A Helical Minibinder and Its Variants Against a Bacterial SnoaL-like Protein

Our starting design was an 82-residue minibinder that laid two helices across the strands of its target, a bacterial SnoaL-like domain-containing protein. Every structure and binding outcome here was computed, and none has been checked by experiment.

The target sequence was: MQTNKDILIRANEAVAAGRYEEFLSYCDDDSVWTFVGDEVLEGKVAIRSYMEKTYIEPPIFDVEQLVGEGDYVTAVGKITLTDAHKKSTVYDYCDIWRVKEGKLFTLKAFVIENK

The starting binder was: NDEEEREEEFRAIMAVLTIEADALAERLEEADPGDEEEREAIDEGAVFLQEIIIGDFDEFPDNAEYAEELRELRQRLWKLRN

Backbone model:
Amino acid sequence: MQTNKDILIRANEAVAAGRYEEFLSYCDDDSVWTFVGDEVLEGKVAIRSYMEKTYIEPPIFDVEQLVGEGDYVTAVGKITLTDAHKKSTVYDYCDIWRVKEGKLFTLKAFVIENK
Amino acid sequence: NDEEEREEEFRAIMAVLTIEADALAERLEEADPGDEEEREAIDEGAVFLQEIIIGDFDEFPDNAEYAEELRELRQRLWKLRN
């Protein structure tokens, strides 16, 4: 039995392994990502471009809480990203995902550097 | 149906924020009194949750039930701060 939590878990396993096209296969074609206070990415082309630019190496997720409520799955914890100079930075993150018909449809993301 | 979607989003956000606030409160109860670094980490966690609330407030439906729940959560987070 596949829950909305299971969908997000599998998708994040793919992106953490660097299998970005597999991750995108879990996403709706009209997916929209909103980085609160920053930018909005509309559609898979924009999302793919963002991932290619941002994920120099696969992100490392440390998920502290994963909560499902209705059509939403929300993850809170820490994410580590590595820049082009091999420097890793840890951020506090909250990803609020809305799932639609078994696909990741929208993301509202809070990503804040700790310090 | 935008209002129903916003209400569902509000419930999802409140559920995760409540769980995180509970976890921070437990850390505070278990922290050694002189552990300034742990106390600062708890404070930073509370700030992060406060920022989520602030960043999303303008888009939530304005009704008394949401206002009361948010007020209670904000009070819990304030008590976790240094």

Along the binder's first helix, Glu5 and Glu9 formed salt bridges with the target's Arg98 and Lys108, and Glu8 lay against its Tyr72. Further along, Ala12, Ile13, Val16, Ile19 and Glu20 covered a surface that included the target's Val67, Tyr72, Val76 and Ile96. From the second helix, Phe48, Glu51 and Ile52 met the region around the target's Cys94, Phe110 and Ile112, while Asp56 paired with its Lys108. A script chose each mutation and applied it to the best design so far, which I will call the template.

In the first trial, with the E9D variant, the predicted interaction with the target was weakened. The binder's Glu9 had rested against the target's Tyr72 and paired with its Lys108, and with aspartate the binder could not be placed reliably. Aspartate keeps the charge but is one carbon shorter, so reach probably mattered.

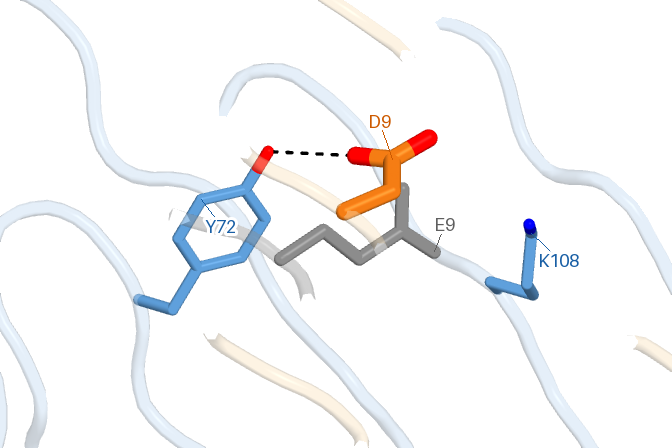
E9D is shown with the target's Tyr72 and Lys108, the old side chain in gray, the new one in orange and the target's residues in blue. These views use one predicted model apiece and draw its polar contacts as dashes; the text follows the consensus of the predictions, so the two can differ.

In the R11L variant, predicted recognition of the target was far poorer. Arg11, on the binder's first helix, had only grazed the target's Glu69, yet leucine left the complex uncertain. Losing a positive charge on so acidic a binder may have mattered, but that slight contact does not explain so large a drop.

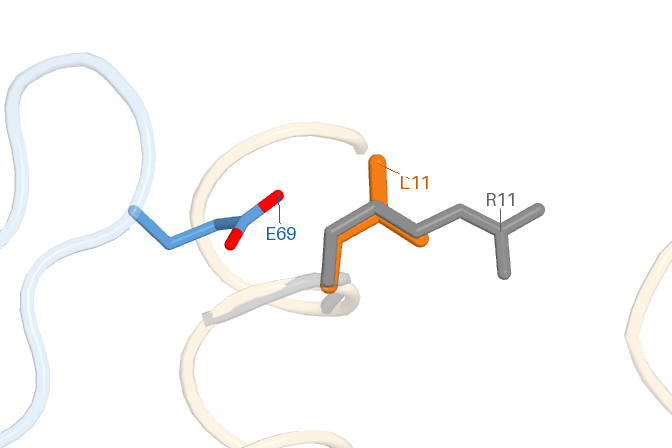
R11L is laid onto the template's pose beside the target's Glu69.

E9I greatly weakened predicted binding, and no dependable arrangement emerged. Isoleucine could in principle lie against the target's Tyr72, but it cannot replace the salt bridge to Lys108. Taken with the aspartate result, this suggested that the position needed both charge and length.

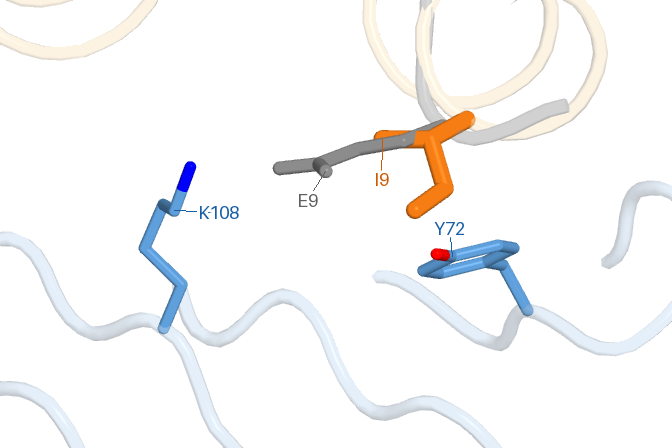
E9I is laid onto the template's pose with the target's Tyr72 and Lys108.

In the F48Y variant, the modelled interaction was severely weakened. Phe48, on the binder's second helix, had nestled among the target's Asp92, Tyr93, Cys94, Phe110 and Ile112. Tyrosine adds only a hydroxyl, yet the binder's placement became doubtful, perhaps because the site offered that group neither room nor a hydrogen-bond partner.

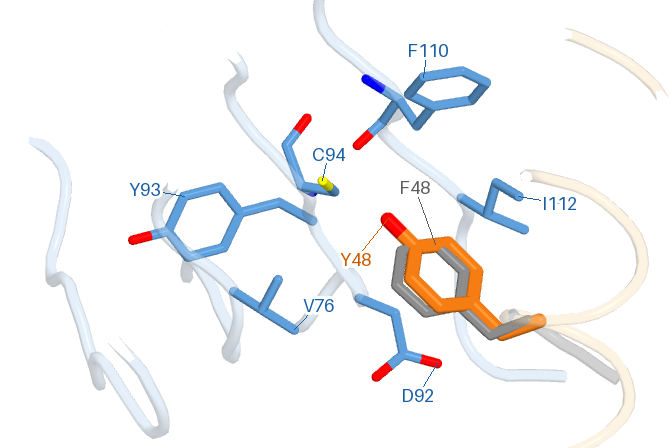
F48Y is laid onto the template's pose among the target's Asp92, Tyr93, Cys94, Phe110 and Ile112.

In the E20A variant, predicted recognition was far better. On the first helix, Glu20 had leaned on the target's Gln65 and Val76 while holding its negative charge near the target's Glu64. Alanine kept only a light touch on Gln65. The likely gain was relief from repulsion, and from holding a charge against a nonpolar valine, which would show how less contact can make a better interface. This variant became the template.

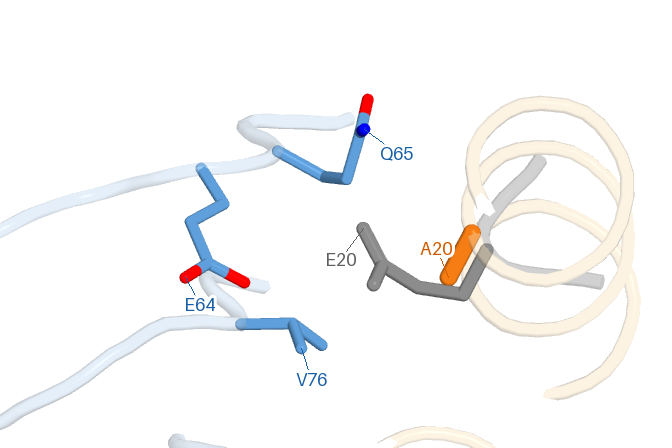
E20A is shown with the target's Glu64, Gln65 and Val76.

V16N, made on that new template, sharply weakened predicted binding. In the middle of the first helix, Val16 had sat against the target's Val67, Thr74 and Val76, and with asparagine the binder found no convincing position. A polar amide gives up water when buried, and this largely nonpolar patch probably offered little in return.

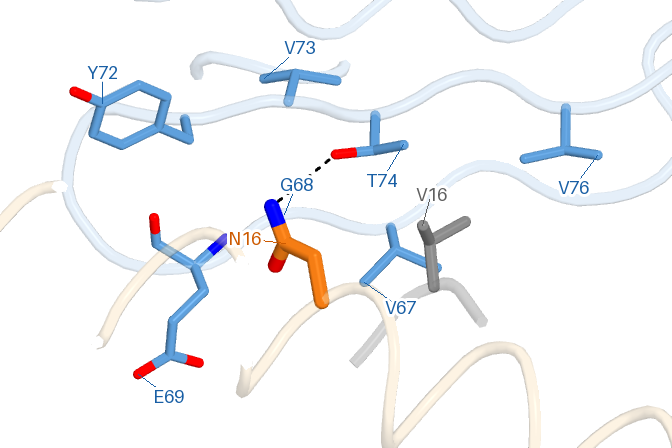
V16N is shown with target residues including Val67, Thr74 and Val76.

In the V16A variant, the computed interaction was greatly weakened. Alanine still met the target's Thr74 but lost both valines. The binder also shifted, and its Glu8 lost a hydrogen bond to the backbone of the target's Asp71 along with its contact with Tyr72. Position 16 apparently needed bulk as well as nonpolar character.

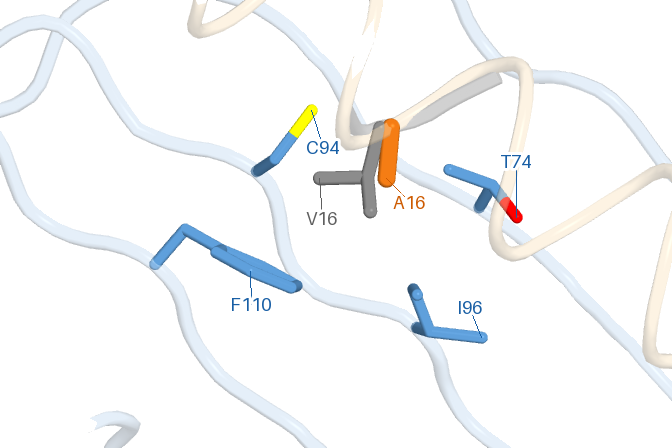
V16A is shown with the old binder laid onto the new pose, near the target's Thr74, Cys94, Ile96 and Phe110.

In the A12R variant, predicted recognition was much poorer. Ala12, on the first helix, had fitted against the target's Glu69 and Tyr72, and arginine gave no trustworthy complex. Although arginine might have paired with Glu69, there was probably too little space for it where the helix ran close to the target.

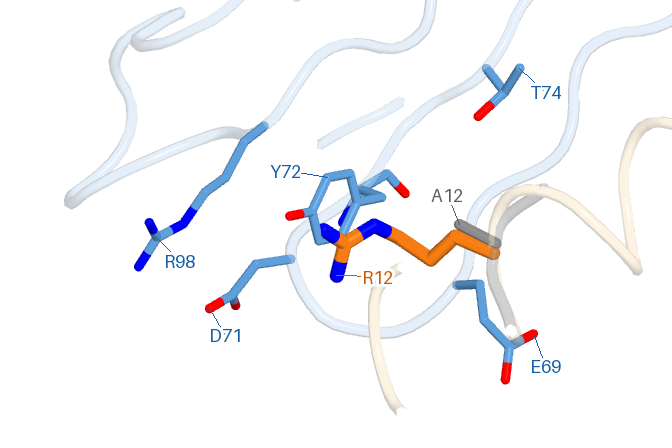
A12R is laid onto the template's pose near target residues including Glu69 and Tyr72.

E9L weakened predicted binding by a wide margin and left the binder's position unresolved. Leucine suits a helix better than isoleucine does, so poor helix formation was unlikely to be the common problem. The simpler reading was that neither could supply glutamate's salt bridge to the target's Lys108.

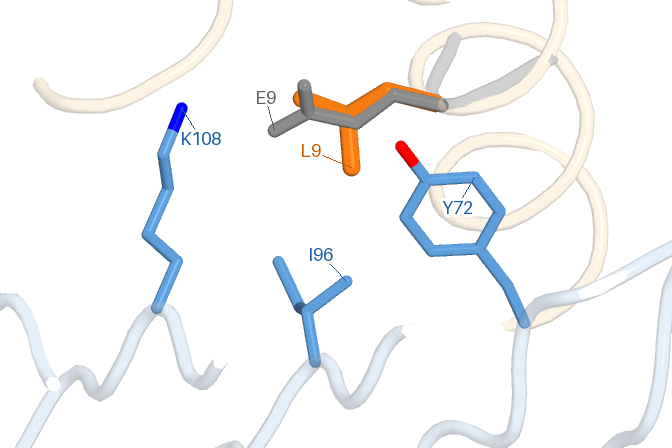
E9L is laid onto the template's pose with the target's Tyr72, Ile96 and Lys108.

In the E8K variant, the predicted interaction was strengthened. Glu8, on the first helix, had touched the target's Asp71 and Tyr72 and hydrogen-bonded to the Asp71 backbone, at the price of bringing two negative charges together. Lysine merely brushed Tyr72. Elsewhere, the binder's Glu5 gained a hydrogen bond to that tyrosine, its Ala15 met the target's Glu69, and its Glu44 came near the target's similarly charged Asp92. Removing the repulsion at Asp71, helped by the new contacts, plausibly outweighed the costs. The template now carried E8K as well as E20A.

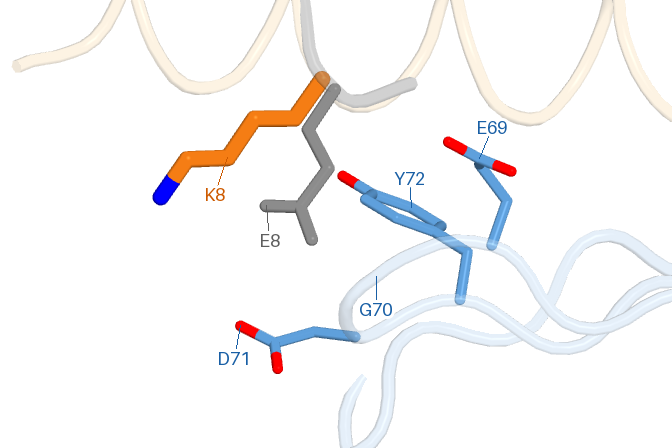
E8K is shown with the target's Glu69, Gly70, Asp71 and Tyr72.

In the E51R variant, predicted recognition was intact, at about the template's level. Glutamate and arginine both lay against the target's Ile112 from the second helix, suggesting that the contact used the side chain's carbon stem, whatever its charge. The mutation was not kept.

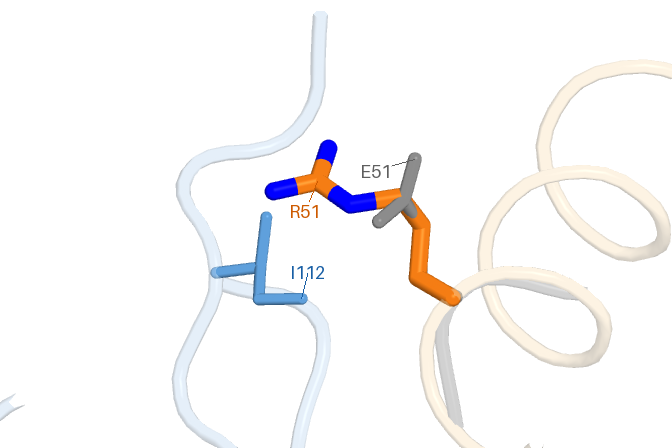
E51R is shown with the target's Ile112.

E5M greatly weakened predicted binding. Near the start of the first helix, Glu5 had hydrogen-bonded to the target's Tyr72 and lain against its Arg98 in a salt bridge. Methionine has the length but lacks the carboxylate, which probably explains why the binder no longer settled into a clear position.

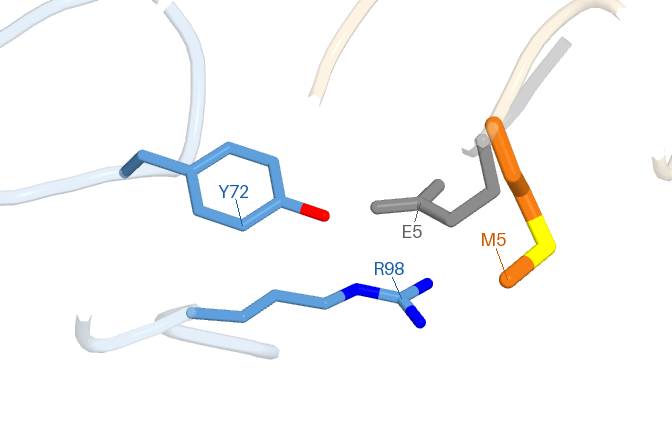
E5M is laid onto the template's pose with the target's Tyr72 and Arg98.

In the F48L variant, the modelled interaction was much weakened, and the complex became uncertain. Leucine is hydrophobic, but it is smaller than phenylalanine and has no flat face. It presumably could not cover the surface from the target's Asp92 and Cys94 across to Phe110 and Ile112.

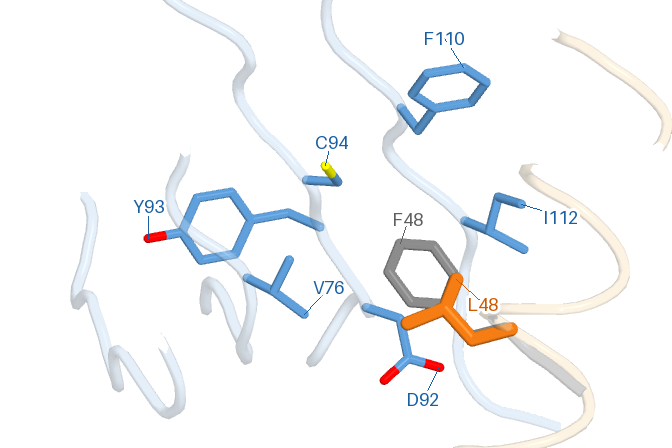
F48L is laid onto the template's pose among the target's Asp92, Tyr93, Cys94, Phe110 and Ile112.

In the A15K variant, predicted recognition was essentially unchanged. On the first helix, Ala15 had touched the target's Glu69. Lysine kept that contact, added a salt bridge to it, reached the target's Val67 and hydrogen-bonded to the backbone of its Gly68. The costs of fixing a flexible side chain and displacing water may have cancelled these additions, and the template kept alanine.

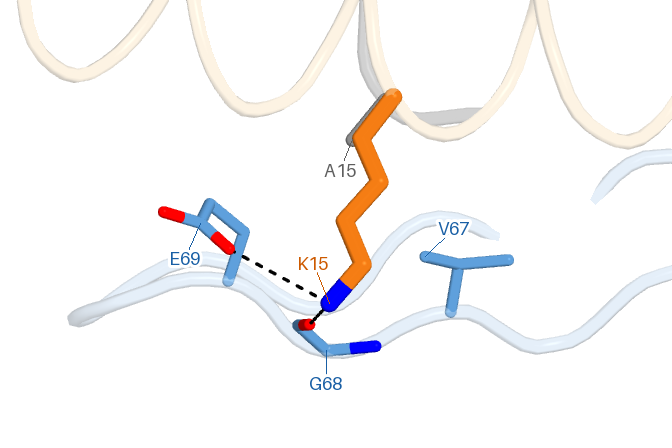
A15K is shown with the target's Val67, Gly68 and Glu69.

E44A had no appreciable effect on predicted binding. On the second helix, Glu44 had touched and hydrogen-bonded to Asn114 in a target loop, while sitting near the target's Asp92. Alanine made no consistent contact, so an attraction and a repulsion may have disappeared together. The template stayed as it was.

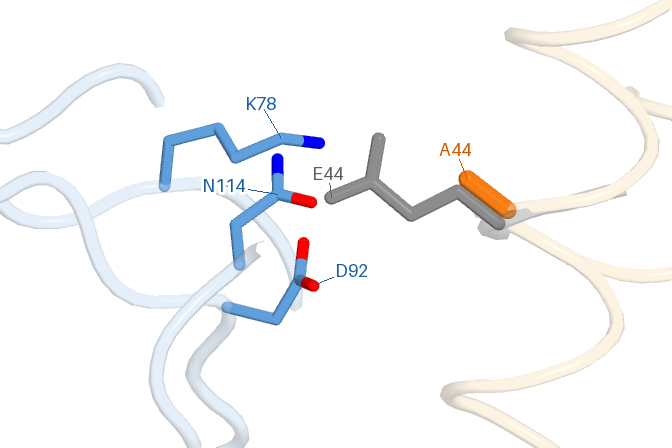
E44A is shown with the target's Lys78, Asp92 and Asn114.

In the F48I variant, the computed interaction was severely weakened, with no reliable placement of the binder. Isoleucine branches close to the backbone and, like leucine, probably could not reproduce the ring's broad contact around the target's Cys94 and Phe110.

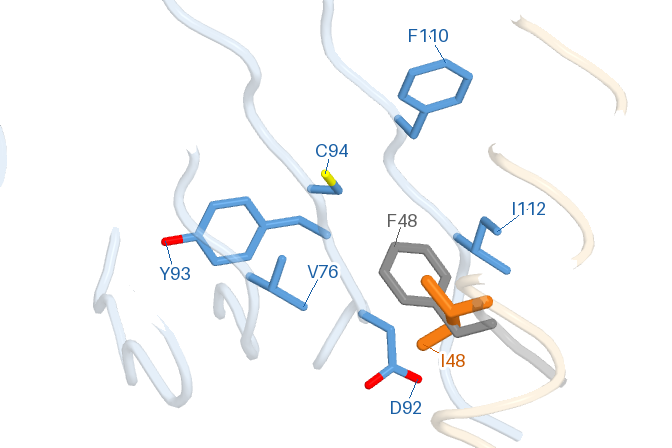
F48I is shown among the target's Asp92, Tyr93, Cys94, Phe110 and Ile112.

When E9I was tried again, now alongside E8K and E20A, predicted recognition was far poorer than the template's. Glu9 had still been engaging the target's Tyr72 and Lys108, and without it the complex was again poorly defined. The gains elsewhere had apparently not made those contacts dispensable.

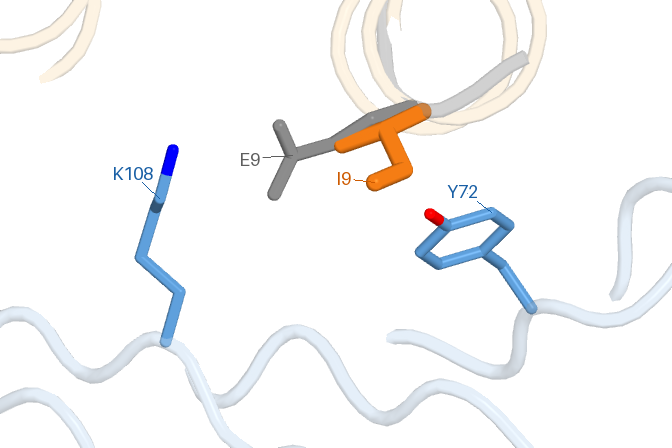
E9I is laid onto the updated template's pose with the target's Tyr72 and Lys108.

D56Y left predicted binding about the same. On the second helix, Asp56 had formed a salt bridge with the target's Lys108, whereas tyrosine only skimmed its Phe110. The binder's Ala15 also lost contact with the target's Glu69. This bridge to Lys108 thus seemed to matter less than the one from Glu9. The mutation was not carried forward.

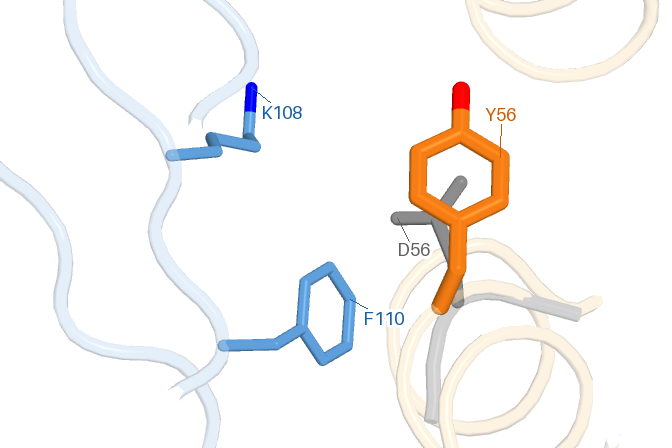
D56Y is shown with the target's Lys108 and Phe110.

In the F48R variant, the predicted interaction was greatly weakened, and the binder had no well-defined seat. Arginine replaced a rigid nonpolar ring with a flexible charged chain. Any attraction to the target's Asp92 was probably too little to repay the lost packing against Cys94, Phe110 and Ile112.

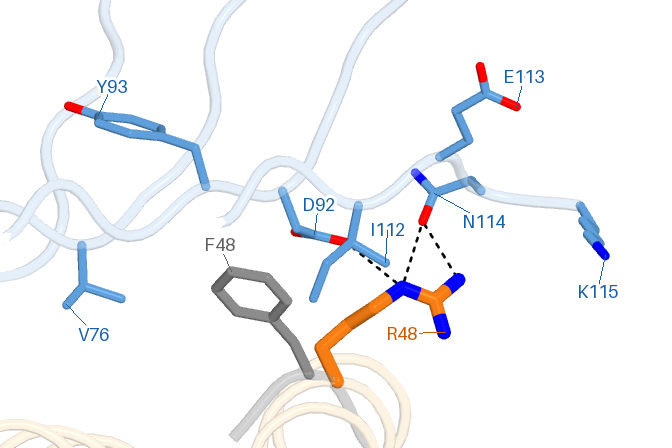
F48R is shown with target residues including Asp92, Tyr93 and Ile112.

The best design overall therefore carried E8K and E20A. Its predicted binding was far better than the starting design's, and its interface was modelled with confidence.

Its sequence was: NDEEEREKEFRAIMAVLTIAADALAERLEEADPGDEEEREAIDEGAVFLQEIIIGDFDEFPDNAEYAEELRELRQRLWKLRN

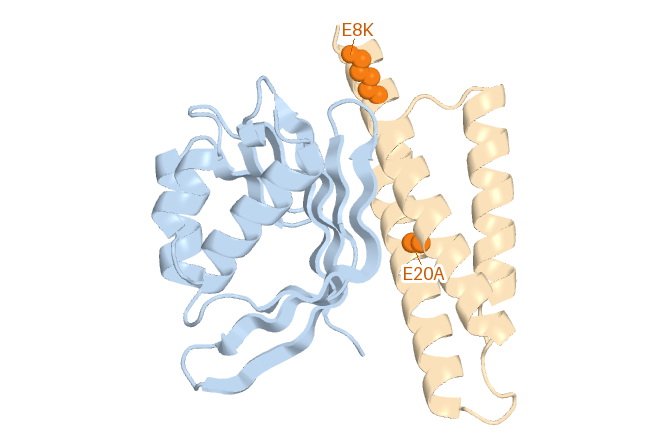
The whole final complex is shown with the target in pale blue, the binder in pale orange and the side chains changed by E8K and E20A as orange spheres.

So what did this target want from a binder? The predictions favored phenylalanine at binder position 48, against the target's Cys94, Phe110 and Ile112, where tyrosine, leucine, isoleucine and arginine all fared far worse. They favored a nonpolar side chain with valine's bulk at position 16, and small alanine over arginine at 12. They also favored glutamates at 5 and 9, reaching the target's Arg98 and Lys108 and both touching its Tyr72, and arginine over leucine at 11, for reasons that remained unclear. The binder's Ile13, Ile19 and Ile52 added nonpolar contacts but were never varied, while positions 15, 44, 51 and 56 each tolerated the one substitution tried.

The thing to avoid, besides disturbing those anchors, appeared to be negative charge facing the target's Glu64 and Asp71. There the predictions favored alanine at binder position 20 and lysine at 8, even though each touched the target less than the glutamate it replaced.